A binder for this site on a copper-binding protein has to satisfy several kinds of chemistry at once. Greasy methionines lie close to charged lysine and glutamate side chains, and the neighbouring loops expose backbone groups that need hydrogen-bond partners once water is pushed aside.

The target sequence: MNLKIATALVLSLSTAGIARAEITVSEAYARAAMPSAPTGAIYMVLHNDGPEDDRLLAAESEIAAKTMLHGSSESAGGVMKMTGHAQGVVIPAGGSHAFAQGGDHVMLMGLTRSLEQGATVSLVLTFEQAGEMRLEVPVDLER

The starting binder, an antibody Fv: VH: DVQLQESGPGLVKPSQSLSLTCTVTGYFYANSYILNWIRQFPGNKLEWMGYIYNDEIIEYNPSLKSRISITRDTSKNQFFLQLNSVTTEDTATYYCAIEHRNTYYWGQGTLVTVSA VL: DIVLTQSPTIMSVSPGEKVTLTCSASSSVRKNALYWYQQKPGSSPKVWIYSAKNLFSGVPARFSGSGSGTSYSLTISSMEAEDAASYFCLQSSPNDDTFGGGTKLELK

Folding the sequences together gives this model.
């Protein structure tokens, strides 16, 4: 019962003022095939309430040896070739972008500790316009 | 502690393939490694060549993509680099390196000279 | 494709002098993605500064890192003989790491 209000960014911010308040995150959760698996994923929905497109440039978490934005965002090749990082993922003005199972996700490579049901994973997202956003993402192995 | 050792022929003729082995000793969580190959040319320039993560992800430097292959043998904790159709411009010291939080733990390096 | 440019290729400095090594990027690089490596002859590179400004464990306090966007620096407040080495900047990405061309720092 813990996901509706994962509003990680907002508010008490900030000197840049408006831009950072315009991205919100909902439905965030982390999972792996089992608690001790070496690879995990984070899923979420990014909402851009601002008047301009934004772009997610990077995601980082201390629990993984490496993270990446994985999947297709714009692919003439559609291949998985890791094309997302140099270009990022666009979050349209007034719209949203989902990181969902079967699509885009934040891949956690080389987990240094188990993803256990009910624990949290620290995540830092870096946006081109909104800057950094820090989240605590619940582990949910049953979704 | 994890240790890395590169091995393979030190001399390769042009147009042939360069093949190197990285042997990893010690253990890491779940025996899961982000294993990179990086080379250093005469004159000191460094070039990232690619990495392999488990049997799931392989990424190559776009400039090498048409002639590079990185593979692994999990049973022996060995990783392999193959670079096809080499020229004298591929003469370099080749390193394998395990990546963690964008920090590399490098092997000793092995010089490969490409010469007629 | 981010290109990292380090100039000059070789820099000679007297003991005790302040040293500033620069790394210029063709487009903006996040500070968290910018690293410096030190390499002495015959050895593999060692991470020296991570996330643009943080000294790796064991690095002498005379070293510092700074910068943002397209311009980054490594500074040595007072050159020591042991600091003679090649220094490389690196921008890190999940599918393509790019190194600068390096600056060889020599003791005059």
């Amino acid at each position: 019962m813990n996901l509706k209000i994962a509003t990680a960014l907002v508010l008490s911010l900030s000197t840049a003022g408006i831009a950072r308040a315009e991205i919100t995150v909902s439905e965030a959760y982390a999972r792996a095939a089992m608690p001790s698996a070496p690879t995990g994923a984070i899923y979420m929905v990014l909402h851009n309430d601002g008047p301009e497109d934004d772009r997610l440039l990077a995601a980082e978490s201390e629990i993984a040896a490496k993270t990446m934005l994985h999947g297709s965002s714009e692919s003439a090749g559609g291949v998985m070739k890791m094309t997302g990082h140099a270009q990022g993922v666009v979050i349209p003005a007034g719209g949203s972008h989902a990181f969902a199972q079967g699509g885009d996700h934040v891949m956690l490579m080389g987990l240094t500790r188990s993803l256990e049901q009910g624990a949290t994973v620290s995540l830092v997202l870096t946006f081109e316009q909104a800057g950094e956003m820090r989240l605590e993402v619940p582990v949910d192995l049953e979704r | 502690d994890v240790q890395l050792q590169e091995s393979g022929p030190g001399l390769v003729k042009p147009s042939q393939s360069l093949s190197l082995t990285c042997t990893v000793t010690g253990y890491f969580y779940a025996n899961s490694y982000i294993l990179n190959w990086i080379r250093q040319f005469p004159g000191n320039k460094l070039e990232w060549m690619g990495y392999i993560y488990n049997d799931e992800i392989i990424e190559y430097n776009p400039s090498l993509k048409s002639r590079i292959s990185i593979t692994r043998d999990t049973s022996k904790n060995q990783f392999f680099l193959q670079l096809n159709s080499v020229t004298t411009e591929d003469t370099a010291t080749y390193y394998c390196a395990i990546e963690h939080r964008n920090t590399y733990y490098w092997g000793q390096g092995t010089l490969v000279t490409v010469s007629a | 494709d981010i290109v990292l440019t380090q100039s000059p290729t070789i820099m000679s400095v007297s003991p005790g002098e302040k040293v500033t090594l620069t790394c210029s990027a063709s487009s903006s690089v996040r500070k968290n993605a910018l690293y410096w490596y030190q390499q002495k002859p015959g050895s593999s590179p060692k991470v020296w500064i991570y996330s643009a400004k943080n000294l790796f464990s064991g690095v002498p306090a005379r070293f510092s890192g700074s910068g943002s966007g397209t311009s980054y620096s490594l500074t040595i407040s007072s050159m020591e003989a042991e600091d003679a080495a090649s220094y490389f900047c690196l921008q890190s990405s999940p599918n393509d790491d790019t190194f600068g061309g390096g600056t060889k720092l020599e003791l005059k």

Every structure and binding outcome here comes from computation, and none has been measured. Binder residues are marked VH or VL and numbered sequentially along each chain, while unmarked residues belong to the target. Each round is compared with the parent sequence, the best design up to that point.

Round 1. True or false: glutamine in place of VH Glu99 would cost the binder some of its binding.

Result: True, binding is predicted to drop. The glutamate, in CDR-H3, packs against Lys66 and forms a salt bridge with it. Neutral glutamine only rests against Ala65, so the lost charge pairing is the likely cause. The parent sequence stays.

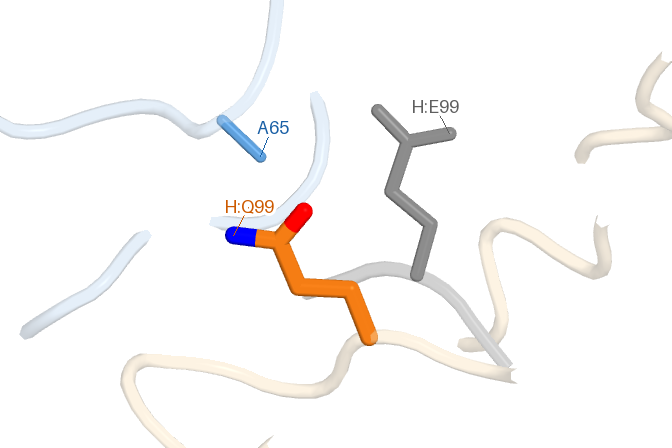
Glutamine (orange) in place of VH Glu99 (gray, overlaid), with the target's Ala65 in blue. Throughout, dashed lines are the polar contacts of just the one model drawn; only those that persist from model to model count as bonds in the text.

Round 2. What does glutamine in place of VH Glu99, together with tyrosine in place of VL Asn95, do to the strength of the complex?

Result: The pair is predicted to strengthen it, and both mutations are carried forward. The asparagine in CDR-L3 has no lasting contact, whereas tyrosine lies against Met68, Gly84, His85 and Ala86 and hydrogen-bonds to the backbone of Leu69 and His85. The glutamine now bonds to the Ala65 backbone. Since glutamine alone hurts, the gain points to the tyrosine.

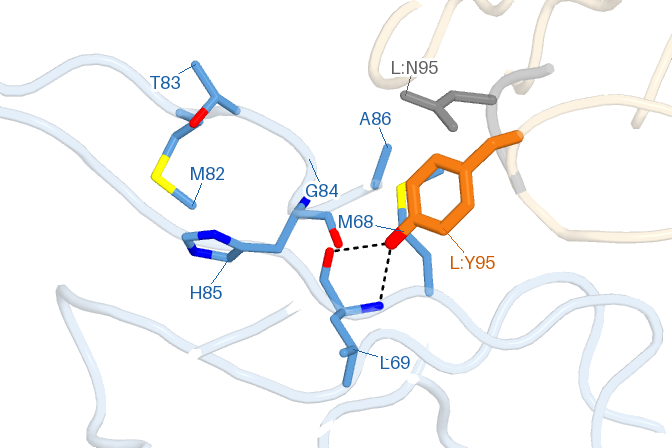
Tyrosine in place of VL Asn95, beside Met68, Leu69 and His85.

Round 3. Is this binder improved by phenylalanine in place of VH Tyr53?

Result: It appears not; computed binding worsens. This CDR-H2 tyrosine hydrogen-bonds to Thr39 and the backbone of Pro38 and Gly110. Phenylalanine keeps the packing against Met109 but loses those bonds, which suggests that the hydroxyl matters.

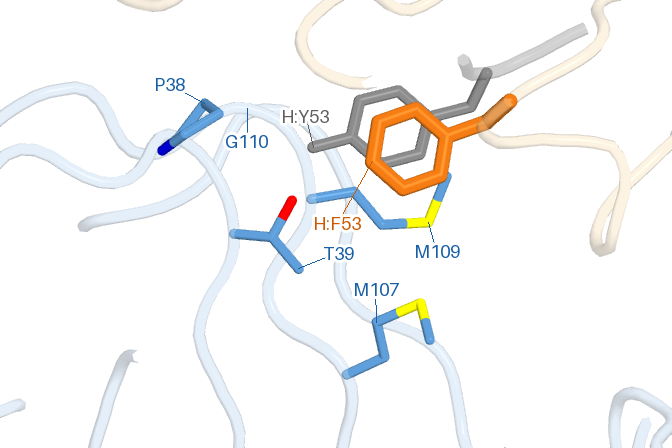
Phenylalanine in place of VH Tyr53, near Pro38, Thr39 and Met109.

Round 4. Any binding benefit from proline in place of VH Arg101?

Result: Yes, a predicted benefit, and proline joins the parent sequence. Arginine hydrogen-bonds to the backbone of Leu111 and Thr112. Proline gives that up and nestles against Ala64, Ala65 and Thr112. Its compact ring may suit these small residues and may also stiffen CDR-H3.

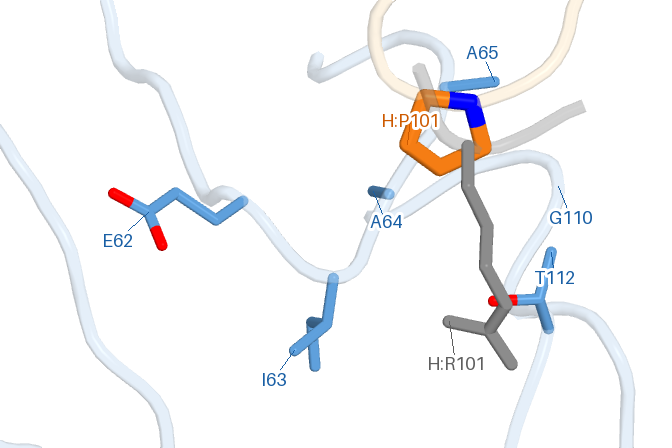
Proline in place of VH Arg101, by Ala64, Ala65 and Thr112.

Round 5. What happens to binding with phenylalanine in place of VH Tyr29 and lysine in place of VH Tyr53?

Result: Predicted binding gets much weaker. In the parent sequence, VH Tyr29 of CDR-H1 lies along Leu111, Thr112 and Arg113 and bonds to the backbone of Ser36 and Ser114. The variant cannot be placed reliably on the target, perhaps because both tyrosine hydroxyls are gone.

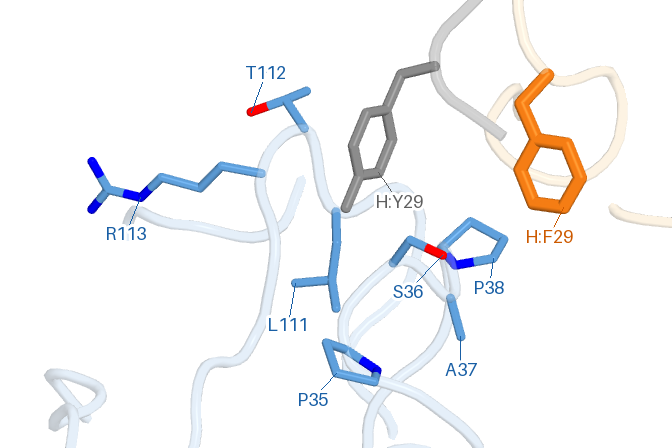
Phenylalanine in place of VH Tyr29, overlaid on the parent pose near Ser36 and Leu111.

Round 6. Do tyrosine in place of VH Ile34 and asparagine in place of VH Tyr53 impair binding?

Result: Yes, modelled binding is severely impaired. Both original residues touch Met109, and the isoleucine also meets Ala65 and Lys66. No dependable arrangement emerges, so crowding at one position and lost reach at the other remain guesses.

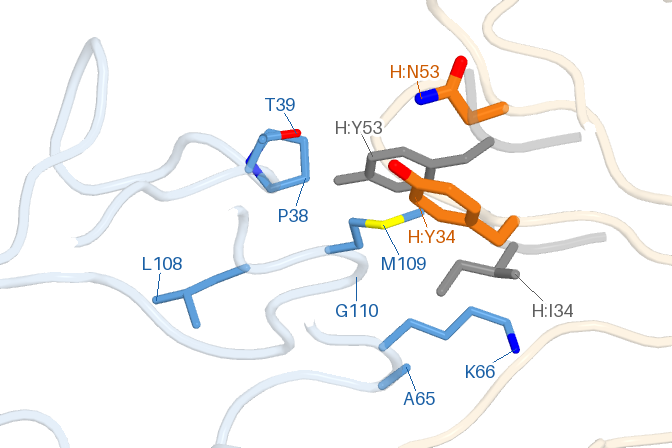
Tyrosine in place of VH Ile34 and asparagine in place of VH Tyr53, overlaid near Thr39, Lys66 and Met109.

Round 7. True or false: isoleucine in place of VH Tyr29, with asparagine in place of VH Tyr53, would cost some binding.

Result: True, and the predicted loss is large. The new contacts are uncertain, but neither replacement seems long enough to reach the backbone groups that the tyrosines hold.

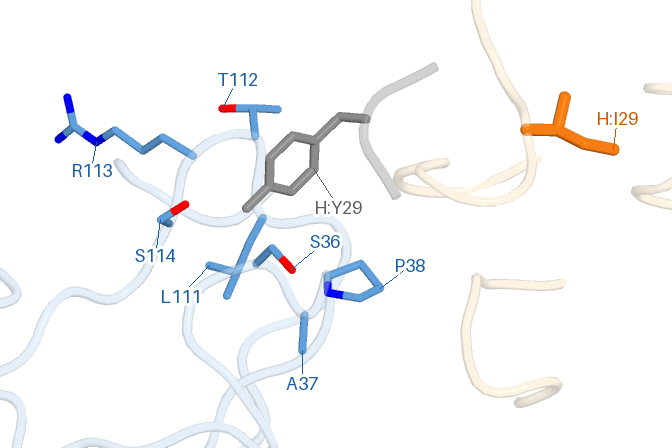
Isoleucine in place of VH Tyr29, superimposed near Ser36 and Ser114.

Round 8. What does tryptophan in place of VH Tyr53 do to the strength of the complex?

Result: It weakens it, by prediction. The larger ring covers Thr39, Met107 and Met109 but makes none of tyrosine's hydrogen bonds. Extra greasy contact apparently cannot replace them.

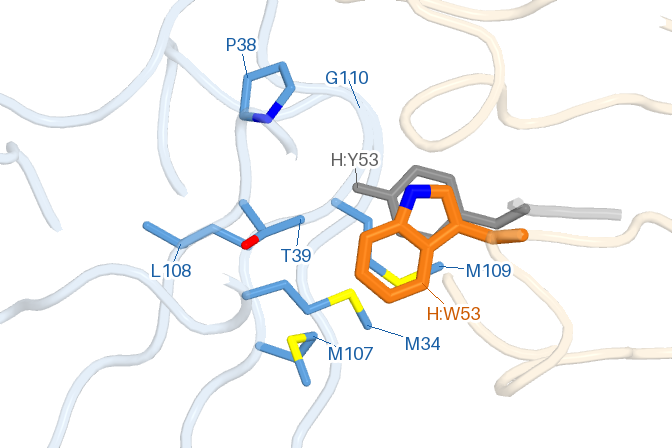
Tryptophan in place of VH Tyr53, with Thr39, Met107 and Met109.

Round 9. Is the binder improved by isoleucine in place of VH Gln99 and tryptophan in place of VL Pro94?

Result: It appears not; predicted binding worsens sharply. Isoleucine cannot make glutamine's hydrogen bonds to Lys66 and the Ala65 backbone. Tryptophan trades proline's contacts with Thr67 and Met68 for Leu57, Ala58 and Leu69. VH Tyr29 also loses contacts, hinting that the binder shifts, and either mutation could be responsible.

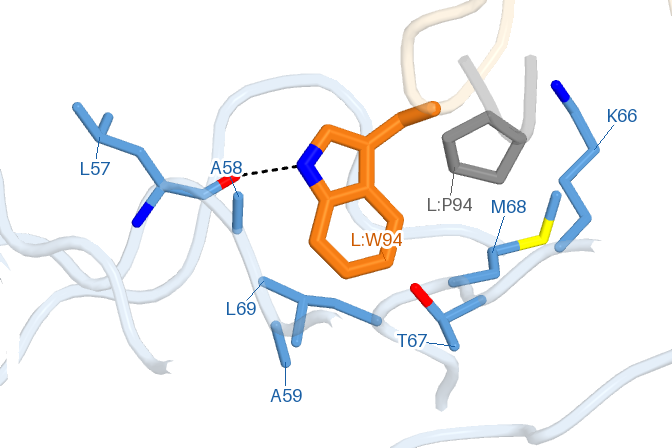
Tryptophan in place of VL Pro94, among Leu57, Ala58, Met68 and Leu69.

Round 10. Any benefit from asparagine in place of VH Tyr29 and aspartate in place of VH Glu56?

Result: None. The pair is a predicted liability. The tyrosine's loop contacts vanish, as does the glutamate's hydrogen bond to Thr39. Both replacements are shorter and probably fail to reach.

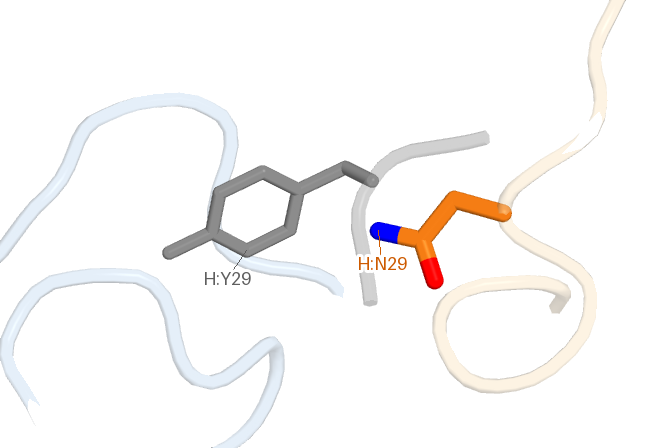
Asparagine in place of VH Tyr29, with the old side chain overlaid.

Round 11. What happens if we go with valine in place of VH Ile34?

Result: Binding is expected to get weaker. Valine, one carbon smaller, still touches Ala65 and Lys66 but loses Met109. New contacts elsewhere do not seem to make up for the looser cover over that methionine.

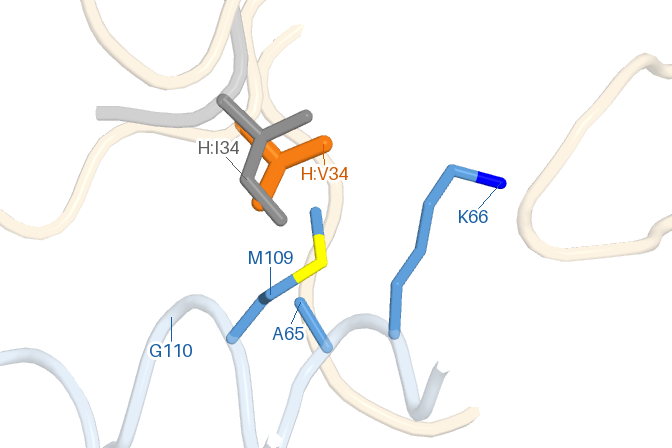
Valine in place of VH Ile34, beside Ala65, Lys66 and Met109.

Round 12. Do aspartate in place of VH Tyr29 and leucine in place of VH Ile34 impair binding?

Result: Yes, computed binding falls a long way, and no trustworthy pose remains. Aspartate puts a charge where a ring was packed, and leucine's different branching may fit Met109 poorly. Their effects cannot be separated.

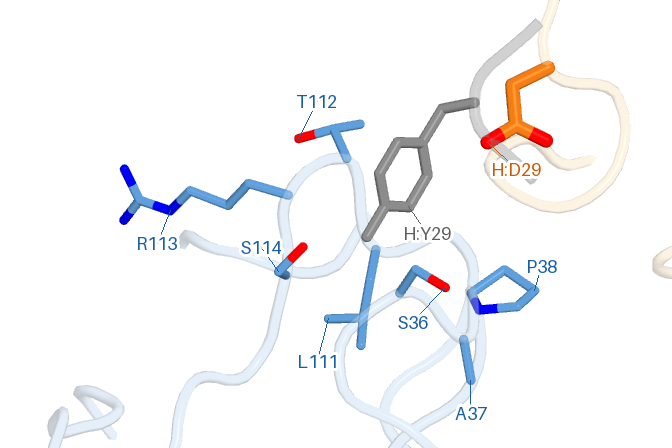
Aspartate in place of VH Tyr29, overlaid near Leu111, Thr112 and Arg113.

Round 13. True or false: aspartate in place of VL Tyr95 would cost the binder some of its grip.

Result: True, much of the predicted binding is lost. This mutation alone leaves the binder without a reliable position. A short, charged side chain is probably a poor substitute for a ring that spans Met68 and the loop from Gly84 to Ala86.

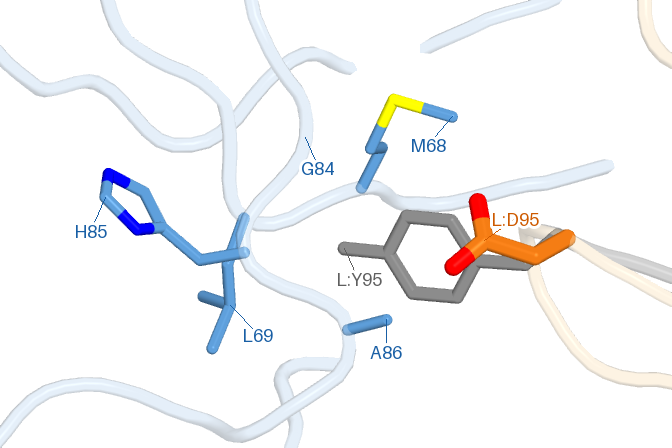
Aspartate in place of VL Tyr95, superimposed beside Met68 and His85.

Round 14. What do isoleucine in place of VH Tyr29 and leucine in place of VL Pro94 do to the complex?

Result: They are predicted to weaken it greatly, leaving its geometry unresolved. Isoleucine cannot supply the bonds to Ser36 and Ser114, and losing proline may reshape CDR-L3 where it meets Thr67 and Met68.

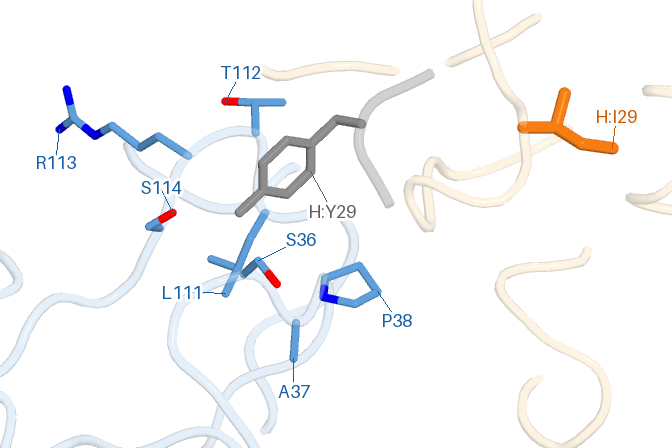
Isoleucine in place of VH Tyr29, overlaid near Ser36, Arg113 and Ser114.

Round 15. Is the binder improved by valine in place of VH His100?

Result: It appears so; predicted binding improves, and valine is carried forward. Histidine only grazes Ala65 and Thr112, while valine settles against Thr112 and the neighbouring VH Gln99 gains packing with Ala65. A small branched side chain may let CDR-H3 sit more snugly.

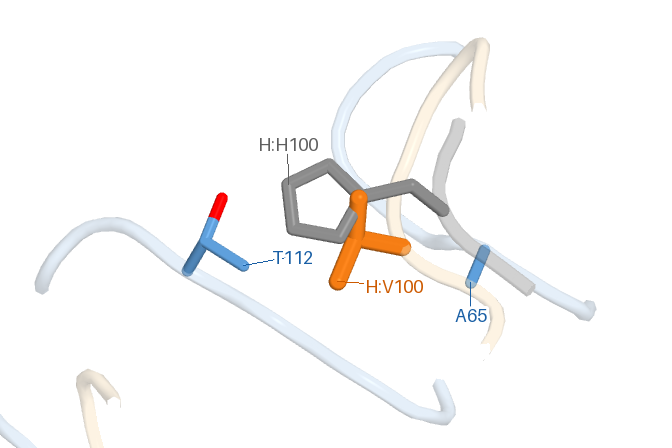
Valine in place of VH His100, with Ala65 and Thr112.

Round 16. Any binding benefit from phenylalanine in place of VH Tyr29 and asparagine in place of VL Pro94?

Result: None. Together they are a large predicted liability. Phenylalanine merely brushes Ser36, losing the tyrosine's hydrogen bonds and its packing along the loop. Asparagine gains hydrogen bonds to Thr67 but leaves Met68, and the new bonds apparently do not cover the combined losses.

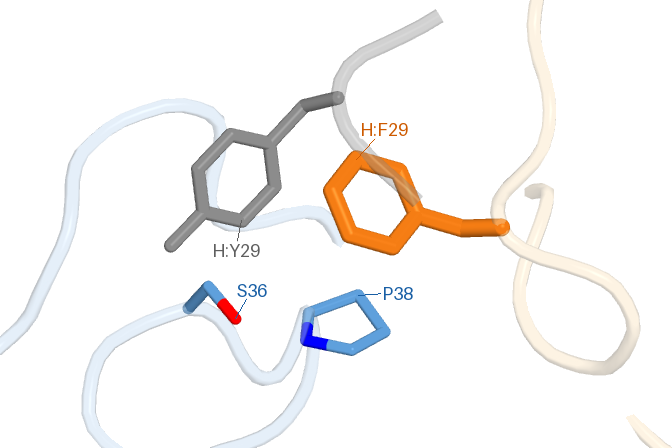
Phenylalanine in place of VH Tyr29, near Ser36 and Pro38.

Round 17. What happens to binding with arginine in place of VL Asn32?

Result: Nothing really; predicted binding is roughly unchanged, and the parent sequence stays. In CDR-L1, arginine gives up a hydrogen bond to Glu60 and gains a salt bridge with Glu132 and contact with Val124. It also approaches positively charged Arg134, so gains and costs may cancel.

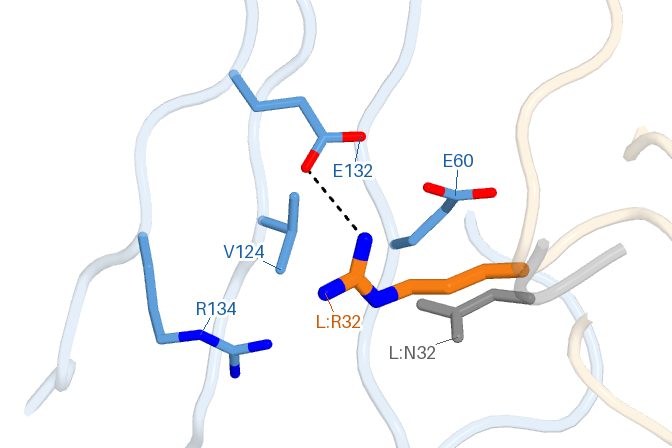
Arginine in place of VL Asn32, among Glu60, Val124, Glu132 and Arg134.

The best design overall carries VH Gln99, VH Val100, VH Pro101 and VL Tyr95, and is predicted to bind far better than the start.

Its sequence: VH: DVQLQESGPGLVKPSQSLSLTCTVTGYFYANSYILNWIRQFPGNKLEWMGYIYNDEIIEYNPSLKSRISITRDTSKNQFFLQLNSVTTEDTATYYCAIQVPNTYYWGQGTLVTVSA VL: DIVLTQSPTIMSVSPGEKVTLTCSASSSVRKNALYWYQQKPGSSPKVWIYSAKNLFSGVPARFSGSGSGTSYSLTISSMEAEDAASYFCLQSSPYDDTFGGGTKLELK

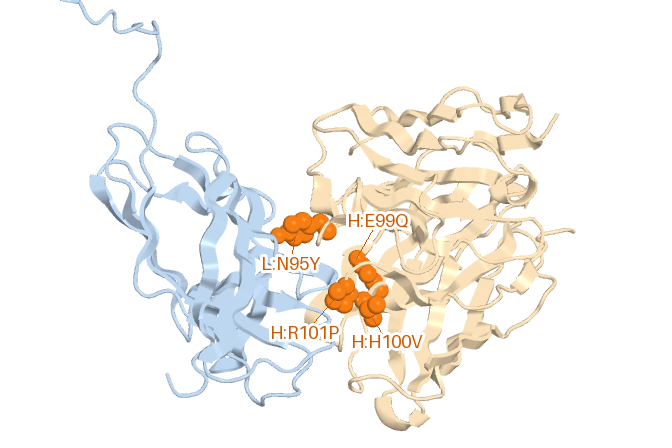
The final complex, with the target pale blue, the binder pale orange and the mutated side chains as orange spheres.

On this target, the predictions favor tyrosines that pack with their rings while hydrogen-bonding to exposed backbone. VL Tyr95 does this at Met68 and the His85 loop, and VH Tyr53 at Met109, Pro38 and Gly110. VH Tyr29 appears to do likewise around Ser36 and Ser114, although it is only ever replaced alongside another mutation.

They also favor closely fitting nonpolar side chains: VH Ile34 over Met109, VH Val100 against Thr112 and VH Pro101 against Ala64 and Ala65. VL Pro94 looks worth keeping, though it too is never tested alone. Lys66 has polar partners in the final model, including VH Gln99 and a salt bridge from VL Asp97.

The predictions argue against phenylalanine or tryptophan in place of VH Tyr53, trimming VH Ile34, and aspartate in place of VL Tyr95. They also give no reward for a new salt bridge that brings a like charge close by.